Student: The target is a peptidase M41 domain-containing protein from Rhizobiaceae: MSESTTFDIAKSEAISDVALHEAAHALAALGHGIGVLYVNRSEVGLQSPDDLLERGRHHGAIATAYAITALAGHAAAPPTGLSKSDELLLEHAFFLGSWSDPHDELRRAFSVLAEDFVHSHRKEIEHLAGILDQRRSLKGAEIAEIFRRCGGDD

The starting nanobody, numbered sequentially like the target, is: QVQLQESGGGLVQAGGSLRLSCTTSGFTFRDYYLSWFRQAPGEEREFVGEINIDIGKTRYADSVKGRFTISRDNAKNTFYLQMNSLKTEDTAVYYCARADRIRLSRNHPSPFDPWGQGTQVTVSS

A model of the two together, with the target as the first chain:
């Protein structure tokens, strides 16, 4: 048994850890104003930060959104860890934010925010992950509808 | 479509210098972030540095900081990697890459897409 006895743990065969990981990326992105182009069990395609900058969004807010998104997969499915692309996106977010602080403190803070997002949206993440385990890919409009129908907090 | 082509690789003595070019086409150079990566034989691709093309801001991996410089020529849709004080450990195929969109993938080491074909840099002792 890999989880606390205080929770009704769904059988692991119903929802894979990799599907939870990718679903969390997608929903964290949407919840922080980043467009999602597609998601499947192997990857997620996201709107470029350049598009958000062109729309006049503040670089610090954009950087924060990408940092939380990069950490959300690990937060939702710890055994999957951070992929190399997750780590590089997080580093890119620090560059985009122009933060001079040791990134360890900021990384911890963003990890807490990613964990909070995952906790607050666990139902939506599991729902999307279940769909991903049954299908090859979802497009942005369908993902946004799932987030909206489940009460997508910001 | 979108194309990136590296050039300028070659053989150079340790302590020497080399300048790589990445010529781009098929997209607006307003894409703000372009990157250099490298891959030594038997190793995964390693981040080298990146530039925000619009404002010229750069960052670098610790292993090359102070020795490598990225610059751009917006008129030629080209950005460069100036490599100084080269070491044998810098021997690798060098790639340029672009963030047309962010791709988070378990099967690919970088969120940036697309990539160039690569240019070999060999540093002899």
């Amino acid at each position: 048994m890999s989880e606390s006895t205080t929770f009704d743990i769904a059988k692991s065969e119903a929802i894979s850890d990799v599907a939870l990981h990718e679903a969390a990326h997608a929903l964290a992105a949407l919840g922080h104003g980043i467009g999602v182009l597609y998601v499947n069990r192997s990857e997620v395609g996201l709107q470029s930060p350049d598009d958000l900058l062109e729309r006049g969004r503040h670089h610090g807010a954009i950087a924060t959104a990408y940092a939380i998104t990069a950490l959300a997969g690990h937060a939702a499915a710890p055994p999957t860890g951070l992929s190399k692309s997750d780590e590089l996106l997080l580093e890119h977010a620090f560059f985009l934010g122009s933060w001079s602080d040791p990134h360890d403190e900021l990384r911890r803070a963003f990890s807490v925010l990613a964990e909070d997002f995952v906790h607050s949206h666990r139902k939506e993440i599991e729902h999307l992950a279940g769909i991903l385990d049954q299908r090859r890919s979802l497009k942005g409009a369908e993902i946004a509808e799932i987030f909206r129908r489940c009460g997508g907090d910001d | 479509q979108v194309q990136l082509q590296e050039s300028g690789g070659g053989l150079v003595q340790a302590g020497g210098s080399l300048r790589l070019s990445c010529t781009t086409s098929g997209f607006t150079f307003r894409d703000y972030y372009l990157s250099w990566f490298r891959q030594a034989p038997g190793e995964e691709r390693e981040f080298v540095g990146e530039i925000n093309i619009d404002i010229g801001k750069t960052r670098y991996a610790d292993s090359v900081k102070g020795r490598f410089t990225i610059s751009r020529d917006n008129a030629k849709n080209t950005f460069y990697l100036q490599m100084n004080s080269l070491k044998t450990e810098d021997t690798a195929v060098y790639y340029c890459a672009r963030a047309d969109r962010i791709r988070l993938s378990r099967n690919h080491p970088s969120p940036f897409d697309p990539w160039g074909q690569g240019t070999q840099v060999t540093v002899s002792s």

Tutor: All structures and binding outcomes here are predicted by a model, not measured.

Student: Are Tyr33 to Ser, Ala99 to Gln and Pro109 to Ser likely to make the binder stickier?

Tutor: No, it is predicted to be less sticky. Tyr33 originally rests against target His92, Phe95 and Leu96, which a small serine may not reach. The mutant has no reliable pose to confirm that.

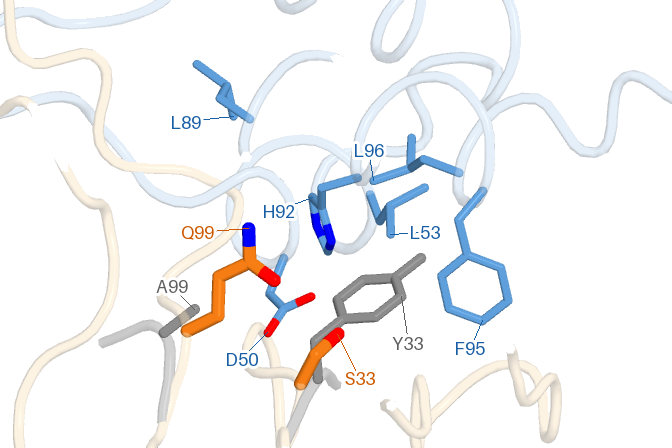
Tyr33 to Ser and Ala99 to Gln are overlaid on the earlier pose (old gray, new orange), with target His92, Phe95 and Leu96 in blue. In every panel, a dashed line is a polar contact in that particular model; some don't hold up in repeat predictions, and the text doesn't count them.

Student: Do Asp31 to Asn, Thr58 to Ile and Arg59 to Ser do anything to binding?

Tutor: Yes, they strengthen predicted binding, and this becomes the template. Ser59 gives up a salt bridge to target Glu91, but Asn31 removes a negative charge near target Asp50, possibly easing repulsion. Binder Ile55 also gains contact with target His59.

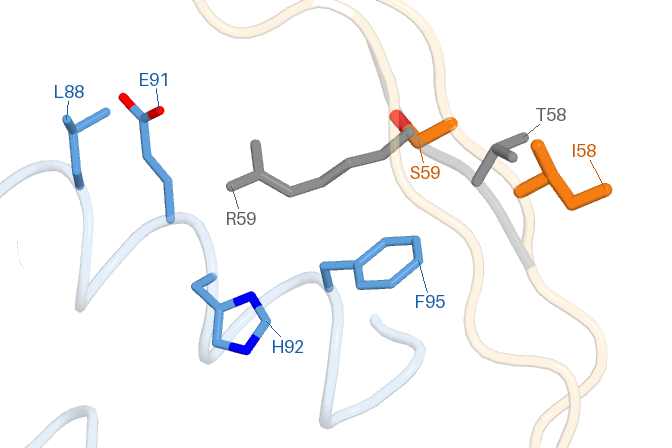
Arg59 to Ser and Thr58 to Ile appear with target Glu91 and Phe95.

Student: Is binding gained or reduced with Arg30 to Asn, Ser105 to Asn and Arg106 to Phe?

Tutor: Greatly reduced, the model predicts, with no dependable pose. In the starting design, Ser105 hydrogen-bonds to target Glu43 and Ser85, and Arg106's backbone pairs with target Ser42. The changes may unsettle this part of the binder's CDR3 loop.

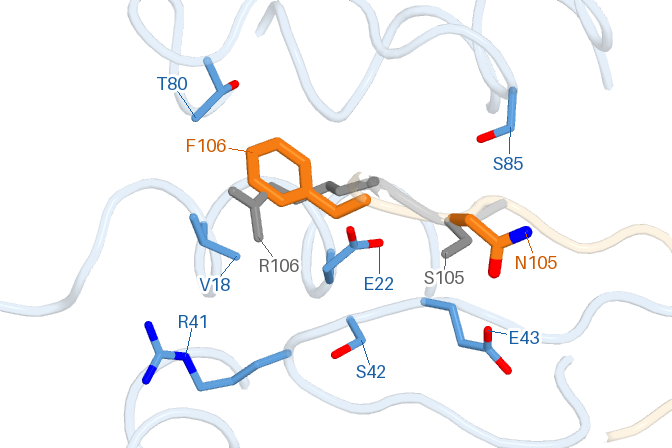
Arg106 to Phe and Ser105 to Asn appear with target Ser42, Glu43 and Ser85.

Student: Are Asn52 to Ile, Ile102 to Asn and Pro109 to Asp an upgrade?

Tutor: No, they are a predicted sideways move, so the template stays. Asn102 keeps the backbone bond to target Leu46 but loses packing against target Pro49 and Leu89. The pose shifts, and new polar contacts from binder Arg30 and Asn31 to target Asp50 may compensate.

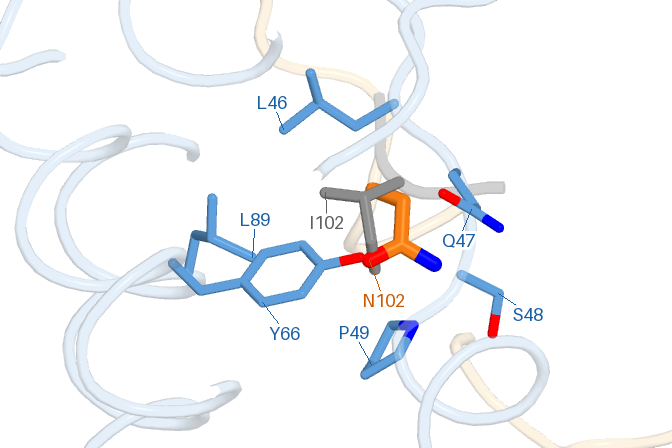
Ile102 to Asn appears with target Leu46, Pro49 and Leu89.

Student: How does the mutant with Ala99 to His, Leu104 to Thr and Asn107 to His stack up?

Tutor: Far behind in predicted binding, without a trustworthy pose. Leu104 normally nestles among target His25, Val44, Leu46 and Leu89. Smaller, polar threonine probably fills that largely greasy pocket poorly, though either new histidine could also hurt.

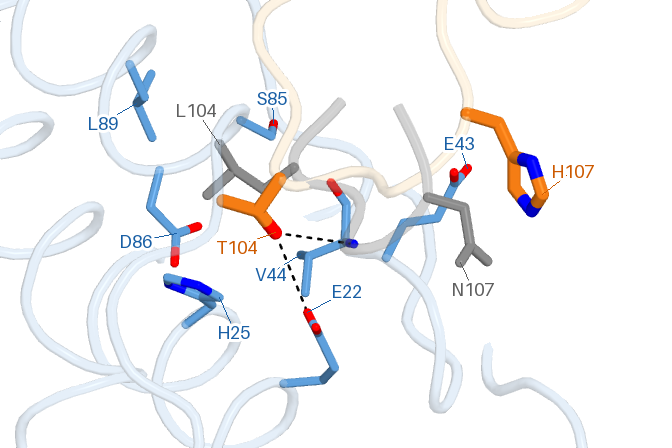
Leu104 to Thr and Asn107 to His appear with target His25, Val44 and Leu89.

Student: Are Phe29 to Ile, Ile58 to Thr and Ser59 to Arg likely to make it stickier?

Tutor: Yes, it is predicted to be much stickier and becomes the template. Restored Arg59 reaches target Glu91 as well as Phe95, suiting a long, positive side chain, and binder Tyr33 regains Phe95. Position 29 only grazes target Glu54 either way, leaving its contribution unclear.

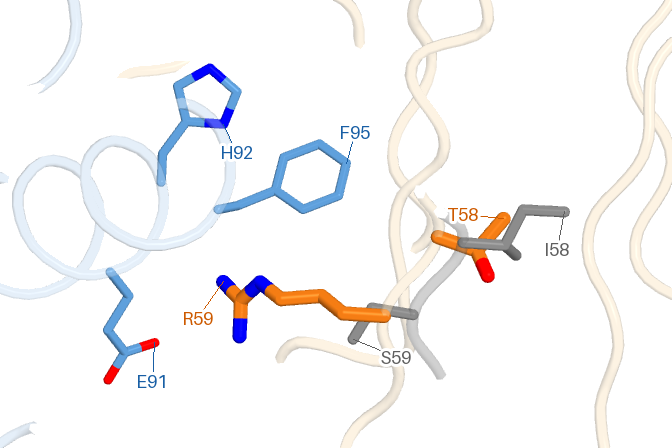
Ser59 to Arg and Ile58 to Thr appear with target Glu91 and Phe95.

Student: Do Arg30 to Thr, Ala99 to Thr and Ser110 to His affect binding at all?

Tutor: Yes, they sharply weaken predicted binding. Thr30 still meets target Glu54, and Thr99 keeps the backbone bond to target Ser48. Binder framework residue Phe37 loses target Leu88, but the contacts hardly explain such a drop.

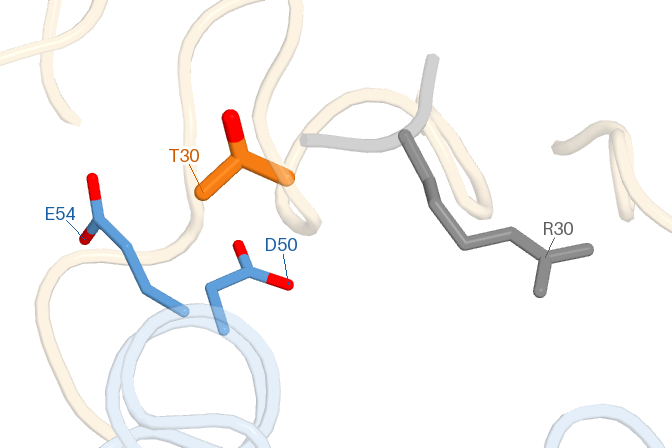
Arg30 to Thr appears with target Asp50 and Glu54, the old binder overlaid on the new pose.

Student: Is binding gained or reduced with Tyr33 to His, Glu50 to Tyr and Lys57 to Val?

Tutor: Much reduced in the prediction. Tyr50 lies against target His92 without glutamate's hydrogen bond, while His33 leaves target His92 and Phe95 for Asp50. Binder Asp100 also comes near that aspartate, possibly adding repulsion.

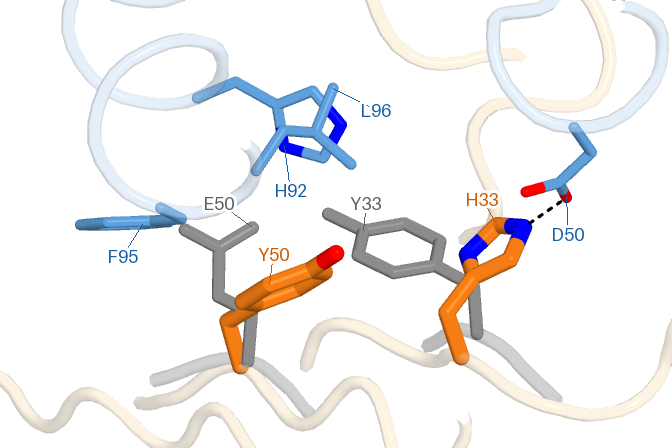
Glu50 to Tyr and Tyr33 to His appear with target Asp50, His92 and Phe95.

Student: Are Arg103 to Lys, Pro109 to Ala and Pro111 to Leu an upgrade?

Tutor: No, they are a large predicted downgrade. Lys103 preserves the salt bridge to target Glu43, but Leu111 loses proline's packing against target Leu88 and Leu89, and the pose shifts. The rigid prolines may help shape CDR3.

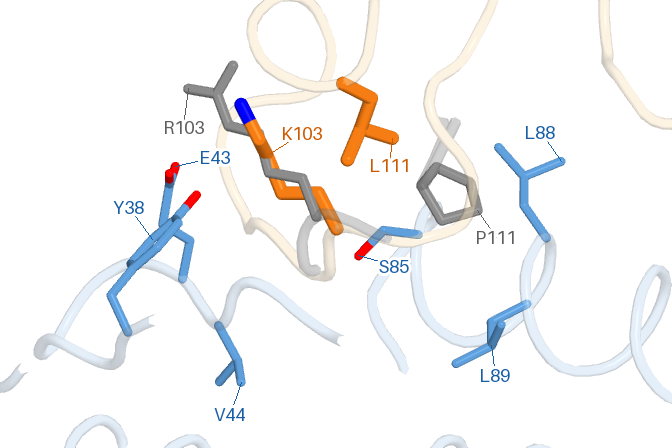
Arg103 to Lys and Pro111 to Leu appear with target Glu43, Leu88 and Leu89.

Student: How do Arg30 to Asn, Glu50 to Pro and His108 to Ser compare with the template?

Tutor: Far behind on computed binding. Asn30 lets go of target Glu54, and Pro50 loses target His92 and Phe95. Proline cannot supply glutamate's hydrogen bond and may distort its strand.

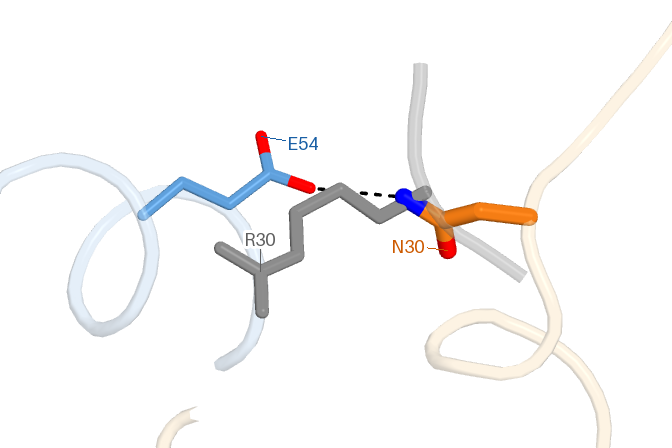
Arg30 to Asn appears with target Glu54.

Student: Are Ile29 to Phe, Asp54 to Ser and Ala99 to Pro likely to add stickiness?

Tutor: No, the mutant is expected to be far less sticky. Positions 29 and 54 lose only glancing contacts with target Glu54 and Leu53, and Pro99 retains the backbone bond to target Ser48. The contacts leave this unexplained.

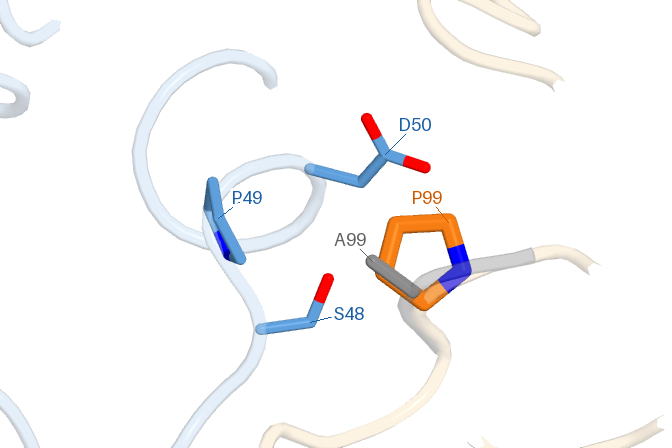
Ala99 to Pro appears with target Ser48, Pro49 and Asp50.

Student: Do Tyr33 to Phe, Ile51 to Pro and Asp54 to Thr do anything?

Tutor: Yes, they greatly weaken modelled binding. Phe33, lacking tyrosine's hydroxyl, keeps target His92 but trades Phe95 for Pro49. Position 51 only brushes the target, so any harm from proline may come through the CDR2 backbone.

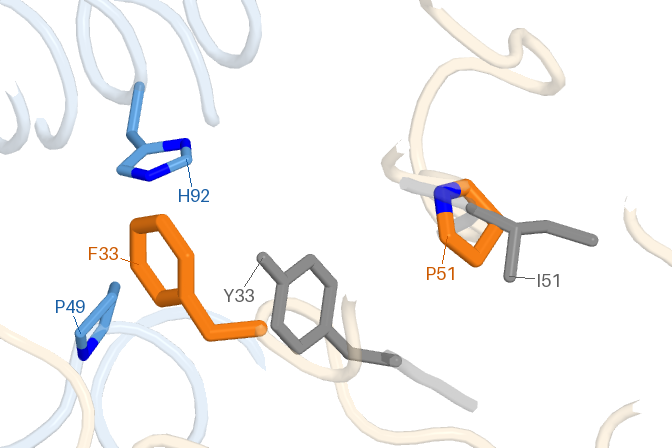
Tyr33 to Phe and Ile51 to Pro appear with target Pro49 and His92, the old binder overlaid on the new pose.

Student: Is binding gained or reduced with Tyr33 to His, Arg106 to Leu and His108 to Glu?

Tutor: Neither; predicted binding is about unchanged, and the template stays. His33 keeps target His92, while Leu106 exchanges a hydrogen bond to target Thr80 for packing against Val18 and His21. That may offset losing binder Arg103's salt bridge.

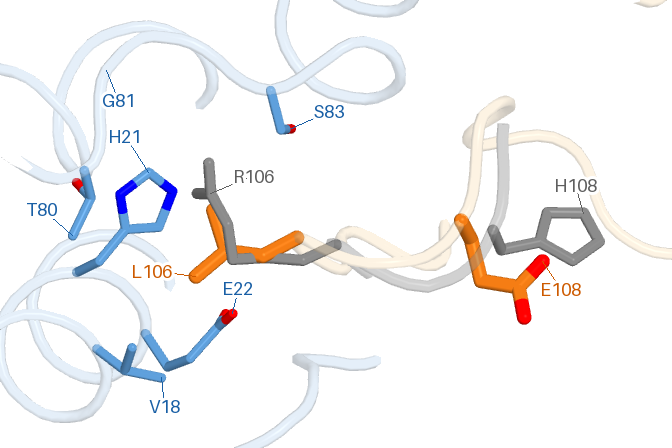
Arg106 to Leu and His108 to Glu appear with target Val18, His21 and Thr80.

Student: Are Asn52 to Met, Arg59 to Met and Ser105 to His an upgrade?

Tutor: No, they are a steep predicted downgrade, with no settled pose. Methionine removes the positive charge beside target Glu91, and histidine may crowd serine's place by target Glu43 and Ser85.

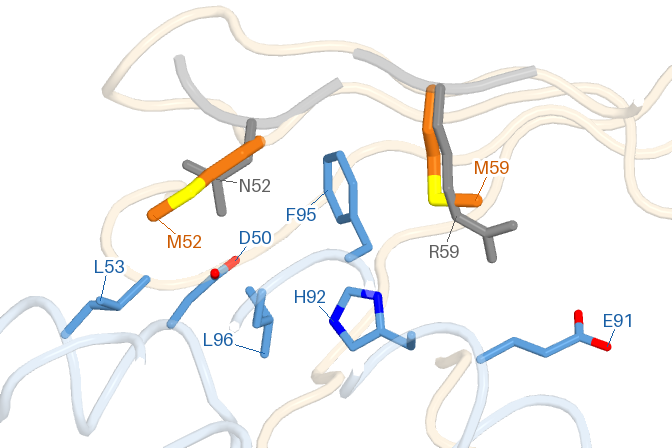
Asn52 to Met and Arg59 to Met are overlaid on the earlier pose with target Glu91 and Phe95.

Student: How do Arg103 to Tyr, Ser105 to Tyr and Arg106 to Thr stack up?

Tutor: Far behind, according to the model, which cannot place the mutant reliably. Tyr103 cannot reproduce the salt bridge to target Glu43, but an earlier mutant stays level without it, so bulk at 105 is also a suspect.

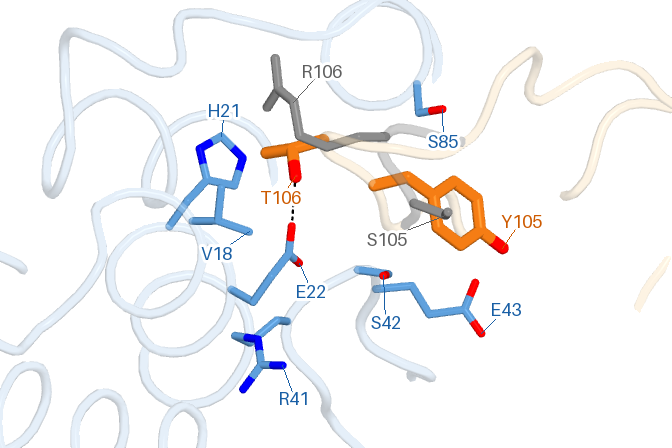
Ser105 to Tyr and Arg106 to Thr appear with target Ser42, Glu43 and Ser85.

Student: Are Ile55 to Phe, Thr58 to Ala and Asn107 to Asp likely to make it stickier?

Tutor: No, it is predicted to be much less sticky. Phe55 keeps target His59 but loses Leu96, perhaps fitting less well than branched isoleucine. The other two positions only skim the target, so the cause is uncertain.

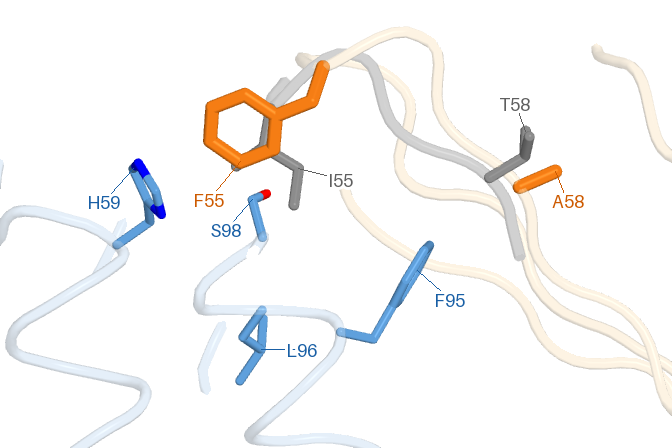
Ile55 to Phe and Thr58 to Ala appear with target His59, Phe95 and Leu96.

Student: Do Glu50 to Met, Arg59 to Tyr and Phe112 to Ala affect binding?

Tutor: Yes, they severely weaken predicted binding and leave no credible pose. Glu50 and Phe112 normally hold target His92 through a hydrogen bond and ring packing, which their replacements cannot reproduce. Tyr59 also removes the charge beside target Glu91.

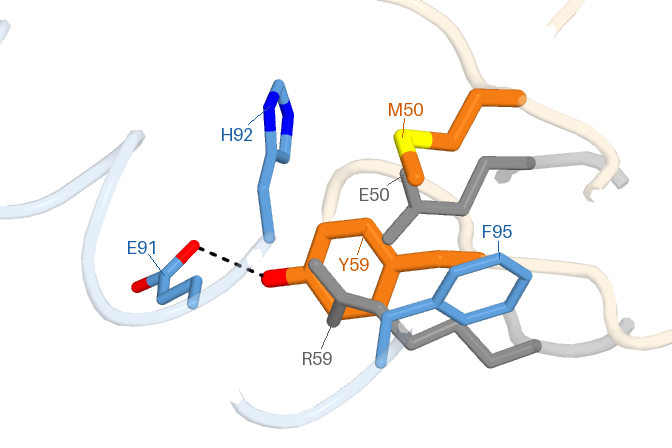
Arg59 to Tyr and Glu50 to Met appear with target Glu91, His92 and Phe95.

Student: Is binding gained or reduced with Tyr33 to Trp, Ile102 to Val and Arg106 to Lys?

Tutor: Heavily reduced in the model. Trp33 and Val102 retain the old partners, and Lys106 still hydrogen-bonds to target Thr80, though it no longer packs there. Binder Phe37 loses target Leu88, but these small differences explain little.

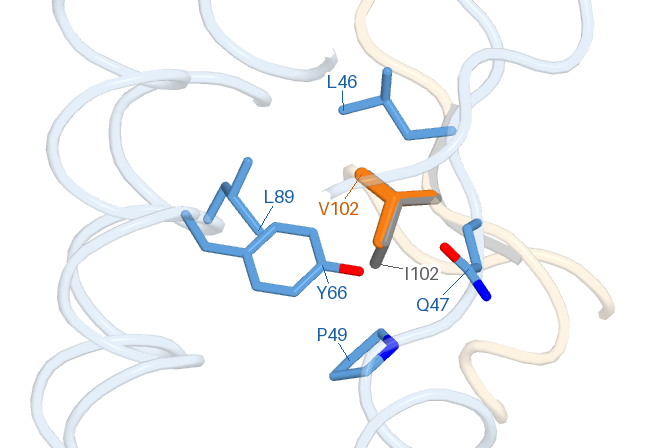
Ile102 to Val appears with target Leu46, Pro49 and Leu89.

Student: Which design comes out best overall?

Tutor: The sixth mutant, predicted to bind far better than the start. Its only net changes are Phe29 to Ile and Asp31 to Asn, both in CDR1, and neither is tested alone. Its sequence is: QVQLQESGGGLVQAGGSLRLSCTTSGFTIRNYYLSWFRQAPGEEREFVGEINIDIGKTRYADSVKGRFTISRDNAKNTFYLQMNSLKTEDTAVYYCARADRIRLSRNHPSPFDPWGQGTQVTVSS

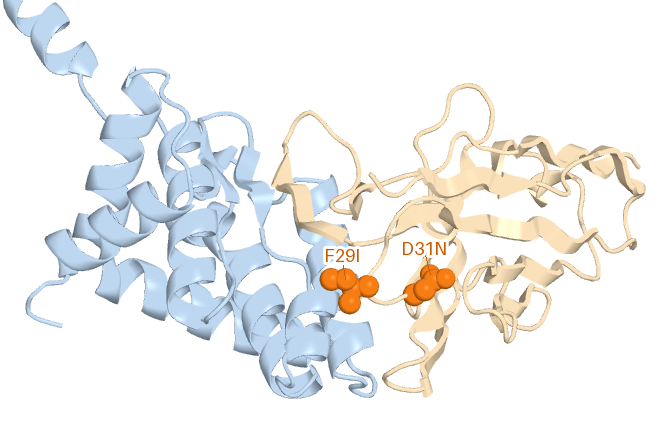
The final complex shows the target in pale blue and the binder in pale orange, with Ile29 and Asn31 as orange spheres.

Student: What does this target want from a binder?

Tutor: The predictions favor a CDR3 whose backbone pairs with target Val44 and Leu46, with hydrophobic Leu104, small Ser105 and Pro111 against target Leu88 and Leu89. Ile102 and Arg106 also make contacts, but seem replaceable in some combinations.

Along the target helix bearing Glu91, His92 and Phe95, they favor a hydrogen-bonding glutamate at binder position 50, arginine at 59 and rings at 33 and 112, with Ile55 against target Leu96. In CDR1, they favor Ile29 together with neutral Asn31.

They disfavor enlarging Ser105, shrinking Leu104, replacing Glu50 or introducing proline at 50, 51 or 99. Since every mutant combines changes, these preferences remain inferences.